Side-chain replacements in a nanobody directed at a DUF3303 domain-containing protein

The target, a DUF3303 domain-containing protein from Chloroflexota, has the sequence: MLHMVMLNHTSDNCPGVSIPIRDRVLTMFNTLEEVLSKHSCSLVGSWINKSSHVSFFLVEGPDAHAVDSLIVDFGLAVWNHAVIYPVMEFEQAVTGLPTG

The starting binder, a nanobody of 126 residues, has the sequence: EVQLVESGGGLVQAGDSLRLSCTASGRTDSIDLMAWFRQAPGKEREFVSVIDWDSRETDYADSVRGRFSISADSAKNTVYLQMNSLKPEDTAVYYCAVLVLEEDESGDLYKPSFHWGQGTQVTVSS

This is the structural model for those sequences.
Amino acid sequence: MLHMVMLNHTSDNCPGVSIPIRDRVLTMFNTLEEVLSKHSCSLVGSWINKSSHVSFFLVEGPDAHAVDSLIVDFGLAVWNHAVIYPVMEFEQAVTGLPTG
Amino acid sequence: EVQLVESGGGLVQAGDSLRLSCTASGRTDSIDLMAWFRQAPGKEREFVSVIDWDSRETDYADSVRGRFSISADSAKNTVYLQMNSLKPEDTAVYYCAVLVLEEDESGDLYKPSFHWGQGTQVTVSS
């Protein structure tokens, strides 16, 4: 099941200005495949809006609890506020809509 | 796609110096940072050093601080690791890594990608 994870942090908690936060990001990338596999998740895509300090992770996972555990295990919840949205592709969503 | 090529590994004696290099190619127009990691036999891969591509700020693992120096040549998309006063405990496969932040088609967002090199062996004999 597809989940969009929205992460938001304050400007002083940004990897661009904080060495400890940058270290957490490097640690996440160093262990990325291992931690994803541990939680039965895969990363479909990721995006960052630098000026708003918001990032998006599109995650395939069995349920929202697995995705939540993934975000915590990555250490992302330490410096971000995280929201997990179950999502579906637009084509899949409209296939279930009434046609008449 | 980004490709990383490390070079400069080899066999040296304790106390010697060695310089590693890593060149990024492909879609490299938005390099955010480049880093070195290493993995000794039977151990987990560990952080060695990082350089922020824009600010040139650097950081180092405590075990190498004062002995290793990271630097960059942005014109060549190349990062270097100067390793001085080498010890047998520095023996490892050294991996280059890069974080790239590409603008998406709209220009509103950046797409991060993290890439690993194949590694270069450094062996320090006592």

The site combines helical target residues (Ile19, Arg22, Asp23, Leu26, Phe29, Asn30 and Lys50) with strand residues (Ser46 to Asn49, and Phe56). Initially, the binder's CDR1, CDR2 and framework meet the helical part, while CDR3 runs along the strand and reaches across to Leu26 and Phe29. Numbering is sequential along each chain and follows no antibody scheme.

All structures and effects on binding described here come from computational prediction, not from measurement. Each candidate carries one replacement in the binder and is compared with the incumbent, the best design up to that point.

(1) With aspartate in place of Pro112, the candidate ranks far worse than the starting design. This CDR3 proline rests against the target's Ser46 and Ile48, whereas the variant cannot be placed on the target with confidence. A carboxylate is costly to strip of water and probably suits the neighbourhood of Ile48 poorly.

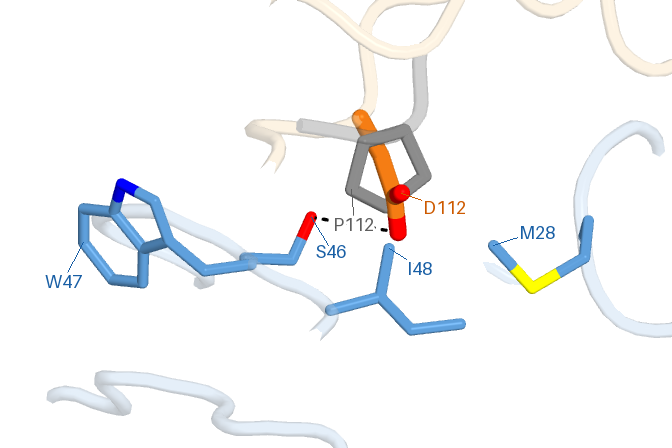
Aspartate in place of Pro112 near the target's Met28, Ser46, Trp47 and Ile48, with the old side chain gray, the new one orange and target residues blue. Only one of the repeated predictions is pictured each time, with dashes for its possible hydrogen bonds; the description keeps to bonds found in a majority of the models.

(2) Leucine in place of Phe114, also in CDR3, is predicted to diminish binding greatly. The phenyl ring lies against Leu26 and Phe29 of the target, and with leucine no reliable complex emerges. Hydrophobicity alone therefore seems insufficient here.

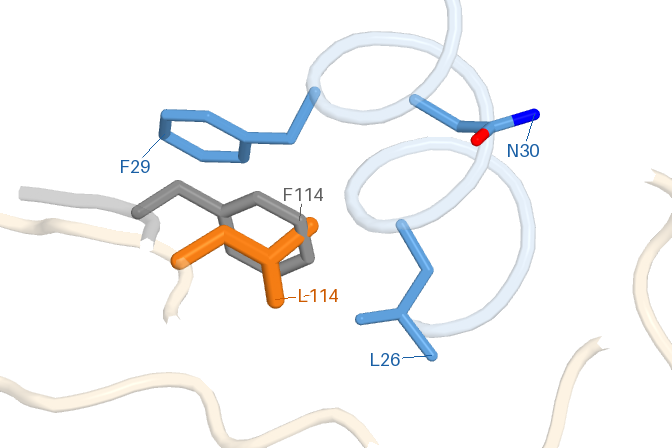
Leucine in place of Phe114, shown with the target's Leu26, Phe29 and Asn30.

(3) Isoleucine in place of Pro112 ranks better and becomes the incumbent. It keeps the contacts with the target's Ser46 and Ile48, adds Phe29 and Trp47, and hydrogen-bonds backbone to backbone with Ser46. Proline has no amide hydrogen to donate, but aspartate has one, so the gain plausibly depends on combining a free amide with a nonpolar side chain. Elsewhere, the salt bridge to the target's Arg22 passes from the binder's Asp52 to Asp59, and Phe114 loses touch with Leu26.

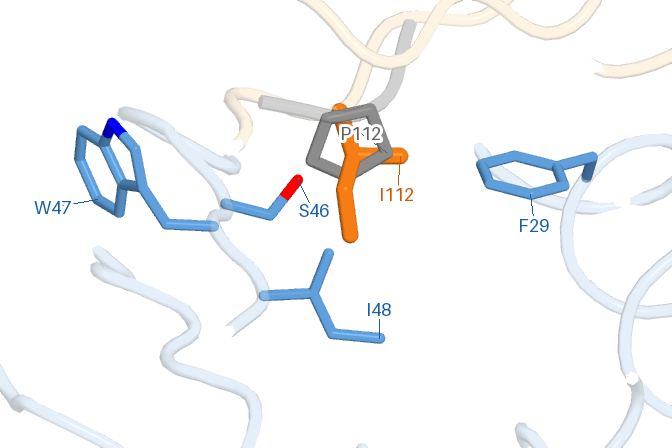
Isoleucine in place of Pro112, shown with the target's Phe29, Ser46, Trp47 and Ile48.

(4) Given tyrosine in place of Lys111, the design scores far below the Ile112 incumbent. Both CDR3 side chains lean on the target's Trp47, and the variant even adds contacts, from the binder's Leu101 to Ile48 and Lys50 and from its Asp108 backbone to Asn49. The contacts do not explain the loss, although a favourable interaction between lysine's charge and the indole ring may be missing.

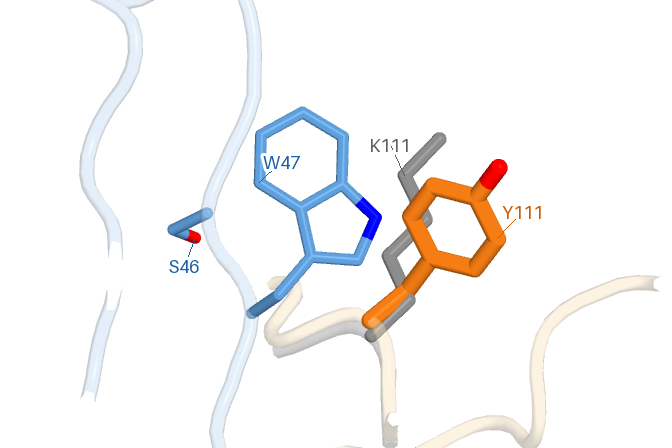
Tyrosine in place of Lys111, beside the target's Ser46 and Trp47.

(5) The modelled interaction gets weaker with tyrosine in place of Phe114. The ring still meets the target's Phe29, but the binder's Asp59 loses its salt bridge to Arg22. The added hydroxyl may be unwelcome on this nonpolar patch.

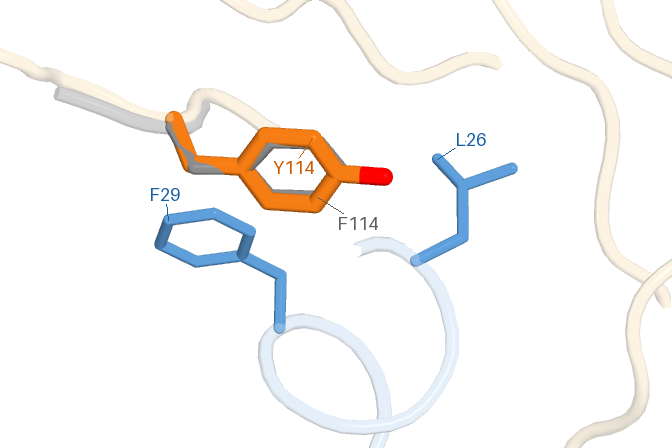
Tyrosine in place of Phe114, beside the target's Leu26 and Phe29.

(6) Leucine in place of Lys111 reduces predicted binding. Contact with the target's Trp47 persists, while the binder's Glu44 comes near the like-charged Glu34 of the target. Since neither an aromatic nor an aliphatic residue matches lysine, its charge or its flexible reach probably matters.

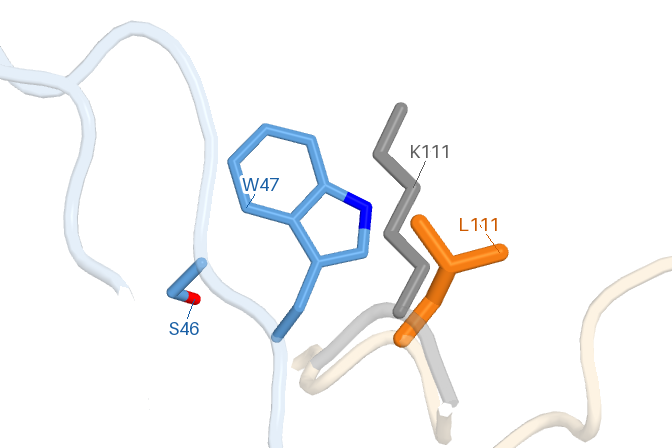
Leucine in place of Lys111, with Ser46 and Trp47 of the target.

(7) Glycine in place of Arg56, in the binder's CDR2, leaves predicted binding essentially unchanged, and the incumbent stays. Neither residue makes a lasting contact with the target. The salt bridge from the binder's Asp59 to Arg22 disappears at no evident cost, which cautions against blaming its loss for other outcomes.

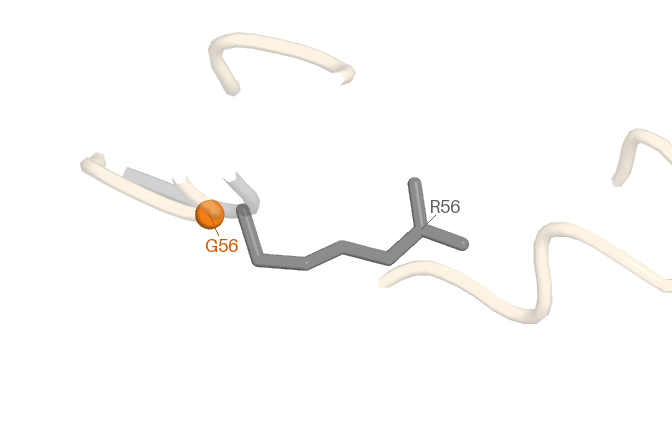
Glycine in place of Arg56, with no target residue near enough to be drawn.

(8) With valine in place of Asp59, the candidate ranks far worse. This CDR2 aspartate pairs with the target's Arg22 but also sits near the like-charged Asp23. Valine removes both attraction and repulsion, and the position of the binder becomes uncertain. As the salt bridge itself appears dispensable, a broader preference for a polar residue beside this charged surface is the likelier reason.

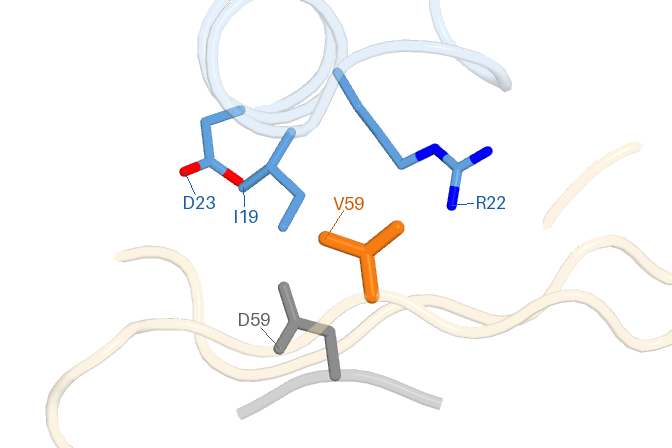
Valine in place of Asp59, shown with the target's Ile19, Arg22 and Asp23.

(9) Leucine in place of Phe114, now alongside Ile112, scores far below the incumbent. This time a complex is modelled, with leucine touching the target's Phe29 and the backbone of the binder's Asp108 bonding to Asn49. However, the binder's Arg45 loses its hydrogen bond to the Asn30 backbone, and Asp59 parts from Arg22. The poor result in both backgrounds suggests that leucine cannot stand in for a broad, flat ring.

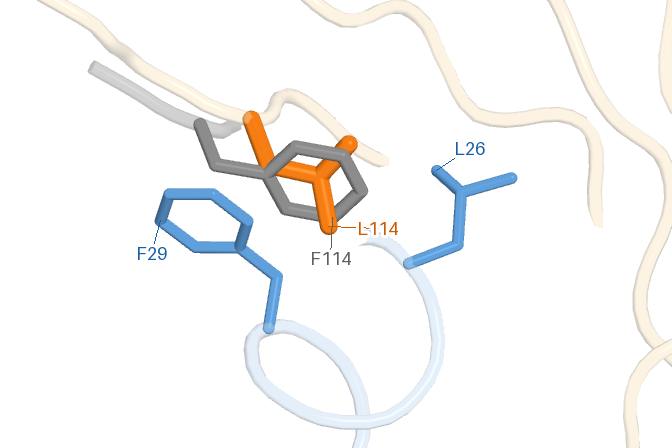
Leucine in place of Phe114 in the Ile112 design, near the target's Leu26 and Phe29.

(10) Histidine in place of Phe114 ranks worse. It retains the target's Phe29 and also reaches its Leu32, while the binder's Asp108 backbone bonds to Asn49 and Asp59 leaves Arg22. Imidazole is flat but smaller and more polar than phenyl, which may explain a loss that is plain yet milder than with leucine.

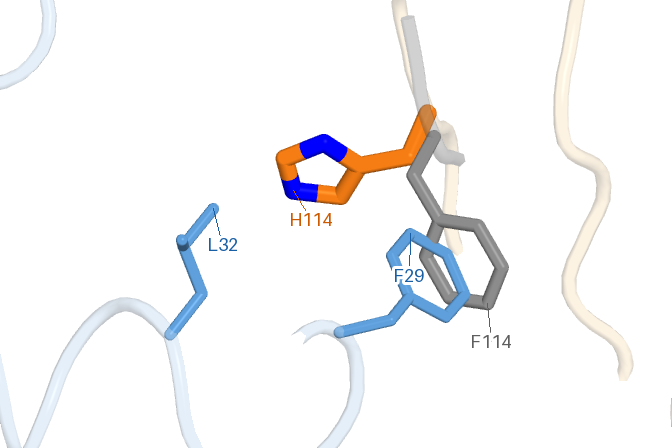
Histidine in place of Phe114, beside the target's Phe29 and Leu32.

(11) Predicted binding is about the same with arginine in place of Tyr110, so the replacement is not retained. The backbone hydrogen bond from this CDR3 position to the target's Ile48 survives, but the ring's contact with Lys50 goes. Lys50 instead gains a salt bridge with the binder's Asp32 and a contact with its Leu101, which may compensate.

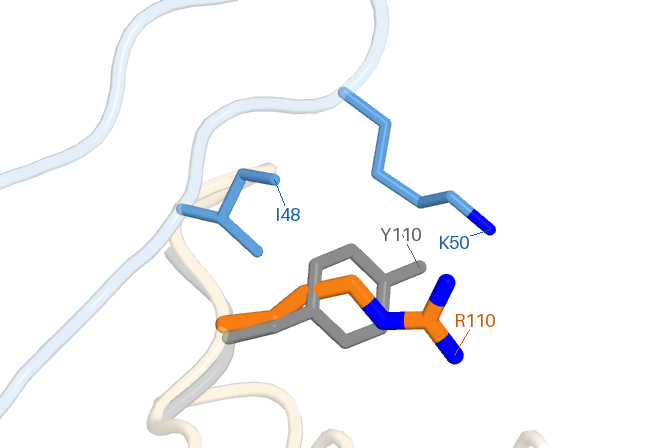
Arginine in place of Tyr110, shown with the target's Ile48 and Lys50.

(12) Isoleucine in place of Phe114 makes the modelled interaction much weaker. The target's Phe29 is still touched, and as with histidine the binder gains the Asp108 bond to Asn49 and loses the Asp59 bridge to Arg22. Those shared shifts cannot account for the steeper fall, which points to the absence of a ring.

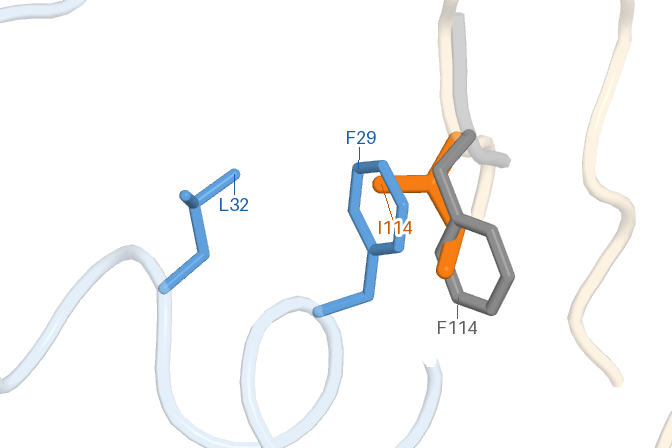
Isoleucine in place of Phe114, with Phe29 and Leu32 of the target.

(13) The candidate with valine in place of Leu101 scores below the incumbent. Either CDR3 side chain only grazes the target's Ile48 and Lys50, but with valine the binder's Ile112 no longer contacts Trp47. Leucine may thus act indirectly, by supporting the loop's shape.

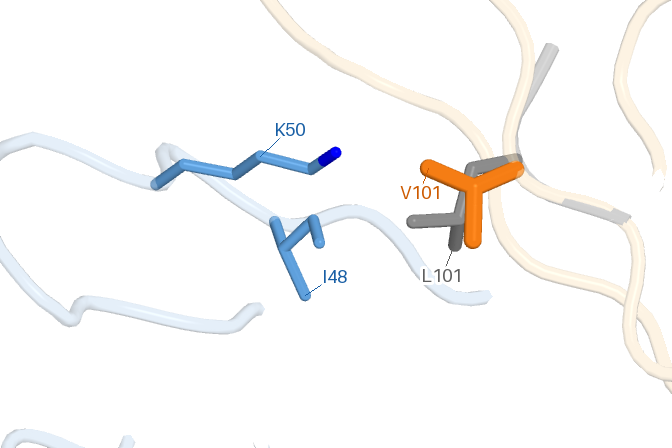
Valine in place of Leu101, near the target's Ile48 and Lys50.

(14) Tryptophan in place of Phe114 is predicted to boost binding, and the design with Ile112 and Trp114 becomes the incumbent. The indole keeps the target's Phe29 and recovers the Leu26 contact that phenylalanine lost when Ile112 arrived. Its larger, mostly nonpolar face probably spans this helical patch better than the smaller or more polar alternatives.

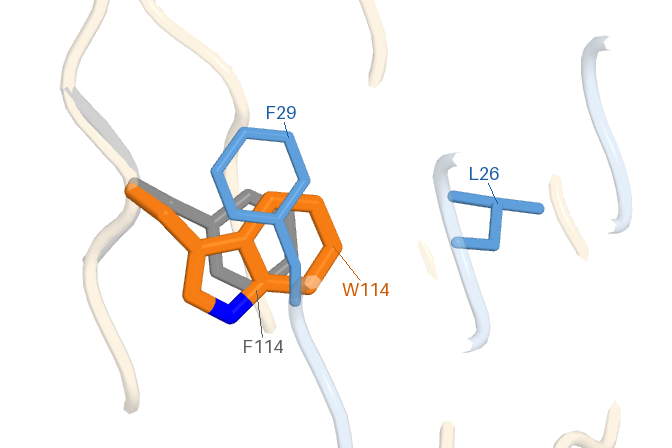
Tryptophan in place of Phe114, shown with the target's Leu26 and Phe29.

(15) With tyrosine in place of Leu109, predicted binding is reduced. In the incumbent this CDR3 leucine nestles against the target's Trp47, Asn49 and Phe56, whereas tyrosine keeps Asn49 and Phe56 but loses Trp47. The long, rigid ring seems a poorer fit to this surface.

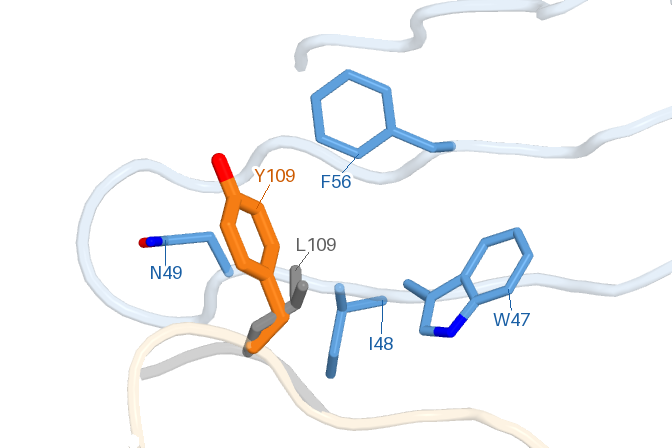
Tyrosine in place of Leu109, among the target's Trp47, Ile48, Asn49 and Phe56.

(16) Glutamine in place of Tyr110 ranks about level with the incumbent and is not carried forward. As with arginine, the backbone bond to the target's Ile48 remains, the side-chain contact with Lys50 is lost, and the binder's Asp32 pairs with that lysine. Position 110 appears to contribute mainly through its backbone.

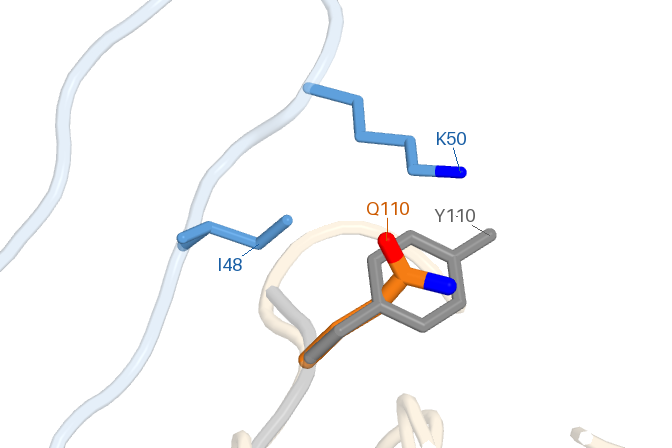
Glutamine in place of Tyr110, beside the target's Ile48 and Lys50.

(17) Valine in place of Trp114 ranks far worse. The short side chain touches the target's Phe29 but no longer Leu26. The binder's Leu101 gains contact with Lys50, and its Glu44 approaches the like-charged Glu34 of the target. The result agrees with leucine and isoleucine in suggesting that this position needs an aromatic face.

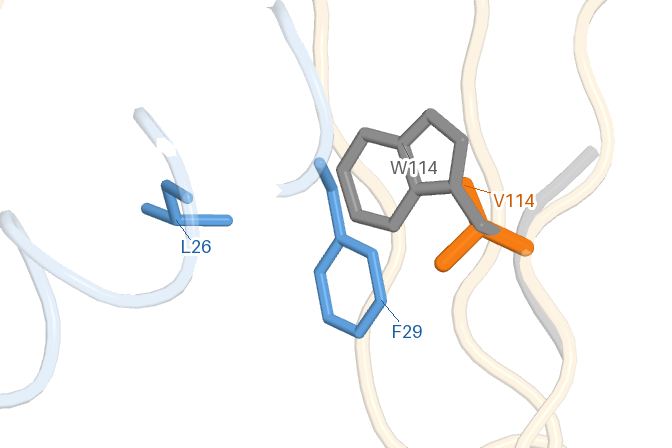
Valine in place of Trp114, with Leu26 and Phe29 of the target.

(18) The modelled interaction gets far weaker with isoleucine in place of Leu109. Leucine contacts the target's Trp47, Asn49 and Phe56, but its isomer yields no dependable binding arrangement in which to compare contacts. Since size and hydrophobicity hardly change, shape is the likely cause, with branching next to the backbone perhaps disturbing the fit or the loop.

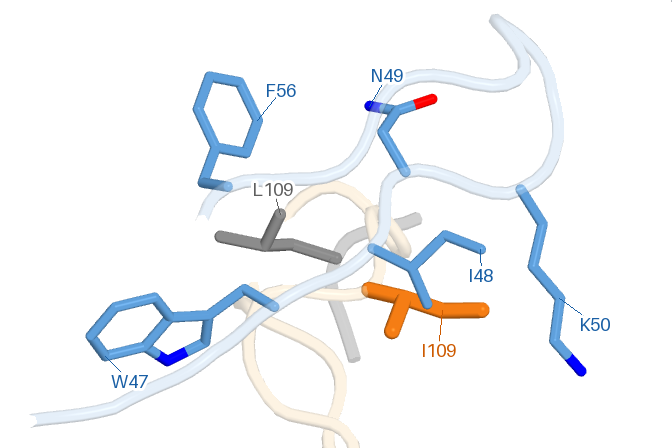
Isoleucine in place of Leu109, with the variant overlaid on the earlier design's pose, near the target's Trp47, Ile48, Asn49, Lys50 and Phe56.

(19) Proline in place of Ile112, a return to the starting residue, scores below the incumbent. Contacts with the target's Ser46 and Ile48 remain, but the Trp47 contact and the backbone hydrogen bond to Ser46 vanish. The predicted advantage of isoleucine therefore holds in the presence of Trp114 as well.

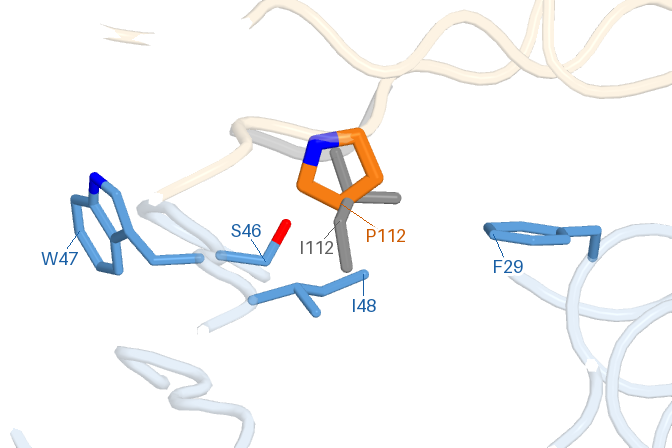
Proline in place of Ile112, shown with the target's Phe29, Ser46, Trp47 and Ile48.

The best design overall is candidate 14, with isoleucine in place of Pro112 and tryptophan in place of Phe114. It ranks far better than the starting design, and its interface is predicted with confidence. Its sequence is: EVQLVESGGGLVQAGDSLRLSCTASGRTDSIDLMAWFRQAPGKEREFVSVIDWDSRETDYADSVRGRFSISADSAKNTVYLQMNSLKPEDTAVYYCAVLVLEEDESGDLYKISWHWGQGTQVTVSS

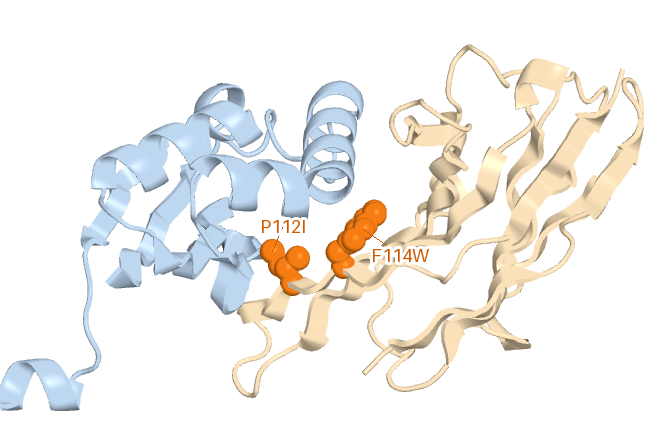
The whole final complex, with the target pale blue, the binder pale orange and the side chains that differ from the start as orange spheres.

The predictions favour a binder whose CDR3 pairs with the target's strand while covering the nonpolar helical patch beside it. Backbone hydrogen bonds join binder positions 110 and 112 to the target's Ile48 and Ser46. Position 110 tolerates arginine or glutamine, whereas 112 does best with isoleucine, which offers both a free amide and a hydrophobic side chain. Position 114 calls for a large aromatic group, preferably tryptophan, across Leu26 and Phe29. Near the target's Trp47, the preferred binder residues are leucine at 109 and lysine at 111, with Leu101 as probable support for the loop.

On the helical side, the binder's Leu33, Phe47 and Val50 surround Leu26, its Leu99 meets Phe29, and its Phe37, Arg45 and Trp116 engage Asn30, although none of these is varied here. Aspartate is favoured over valine at binder position 59, even though no salt bridge to Arg22 stands out in the final model. The replacements to avoid, according to the predictions, are aspartate or proline at 112, aliphatic residues or more polar rings at 114, tyrosine or leucine at 111, tyrosine or isoleucine at 109, and valine at 59 or 101.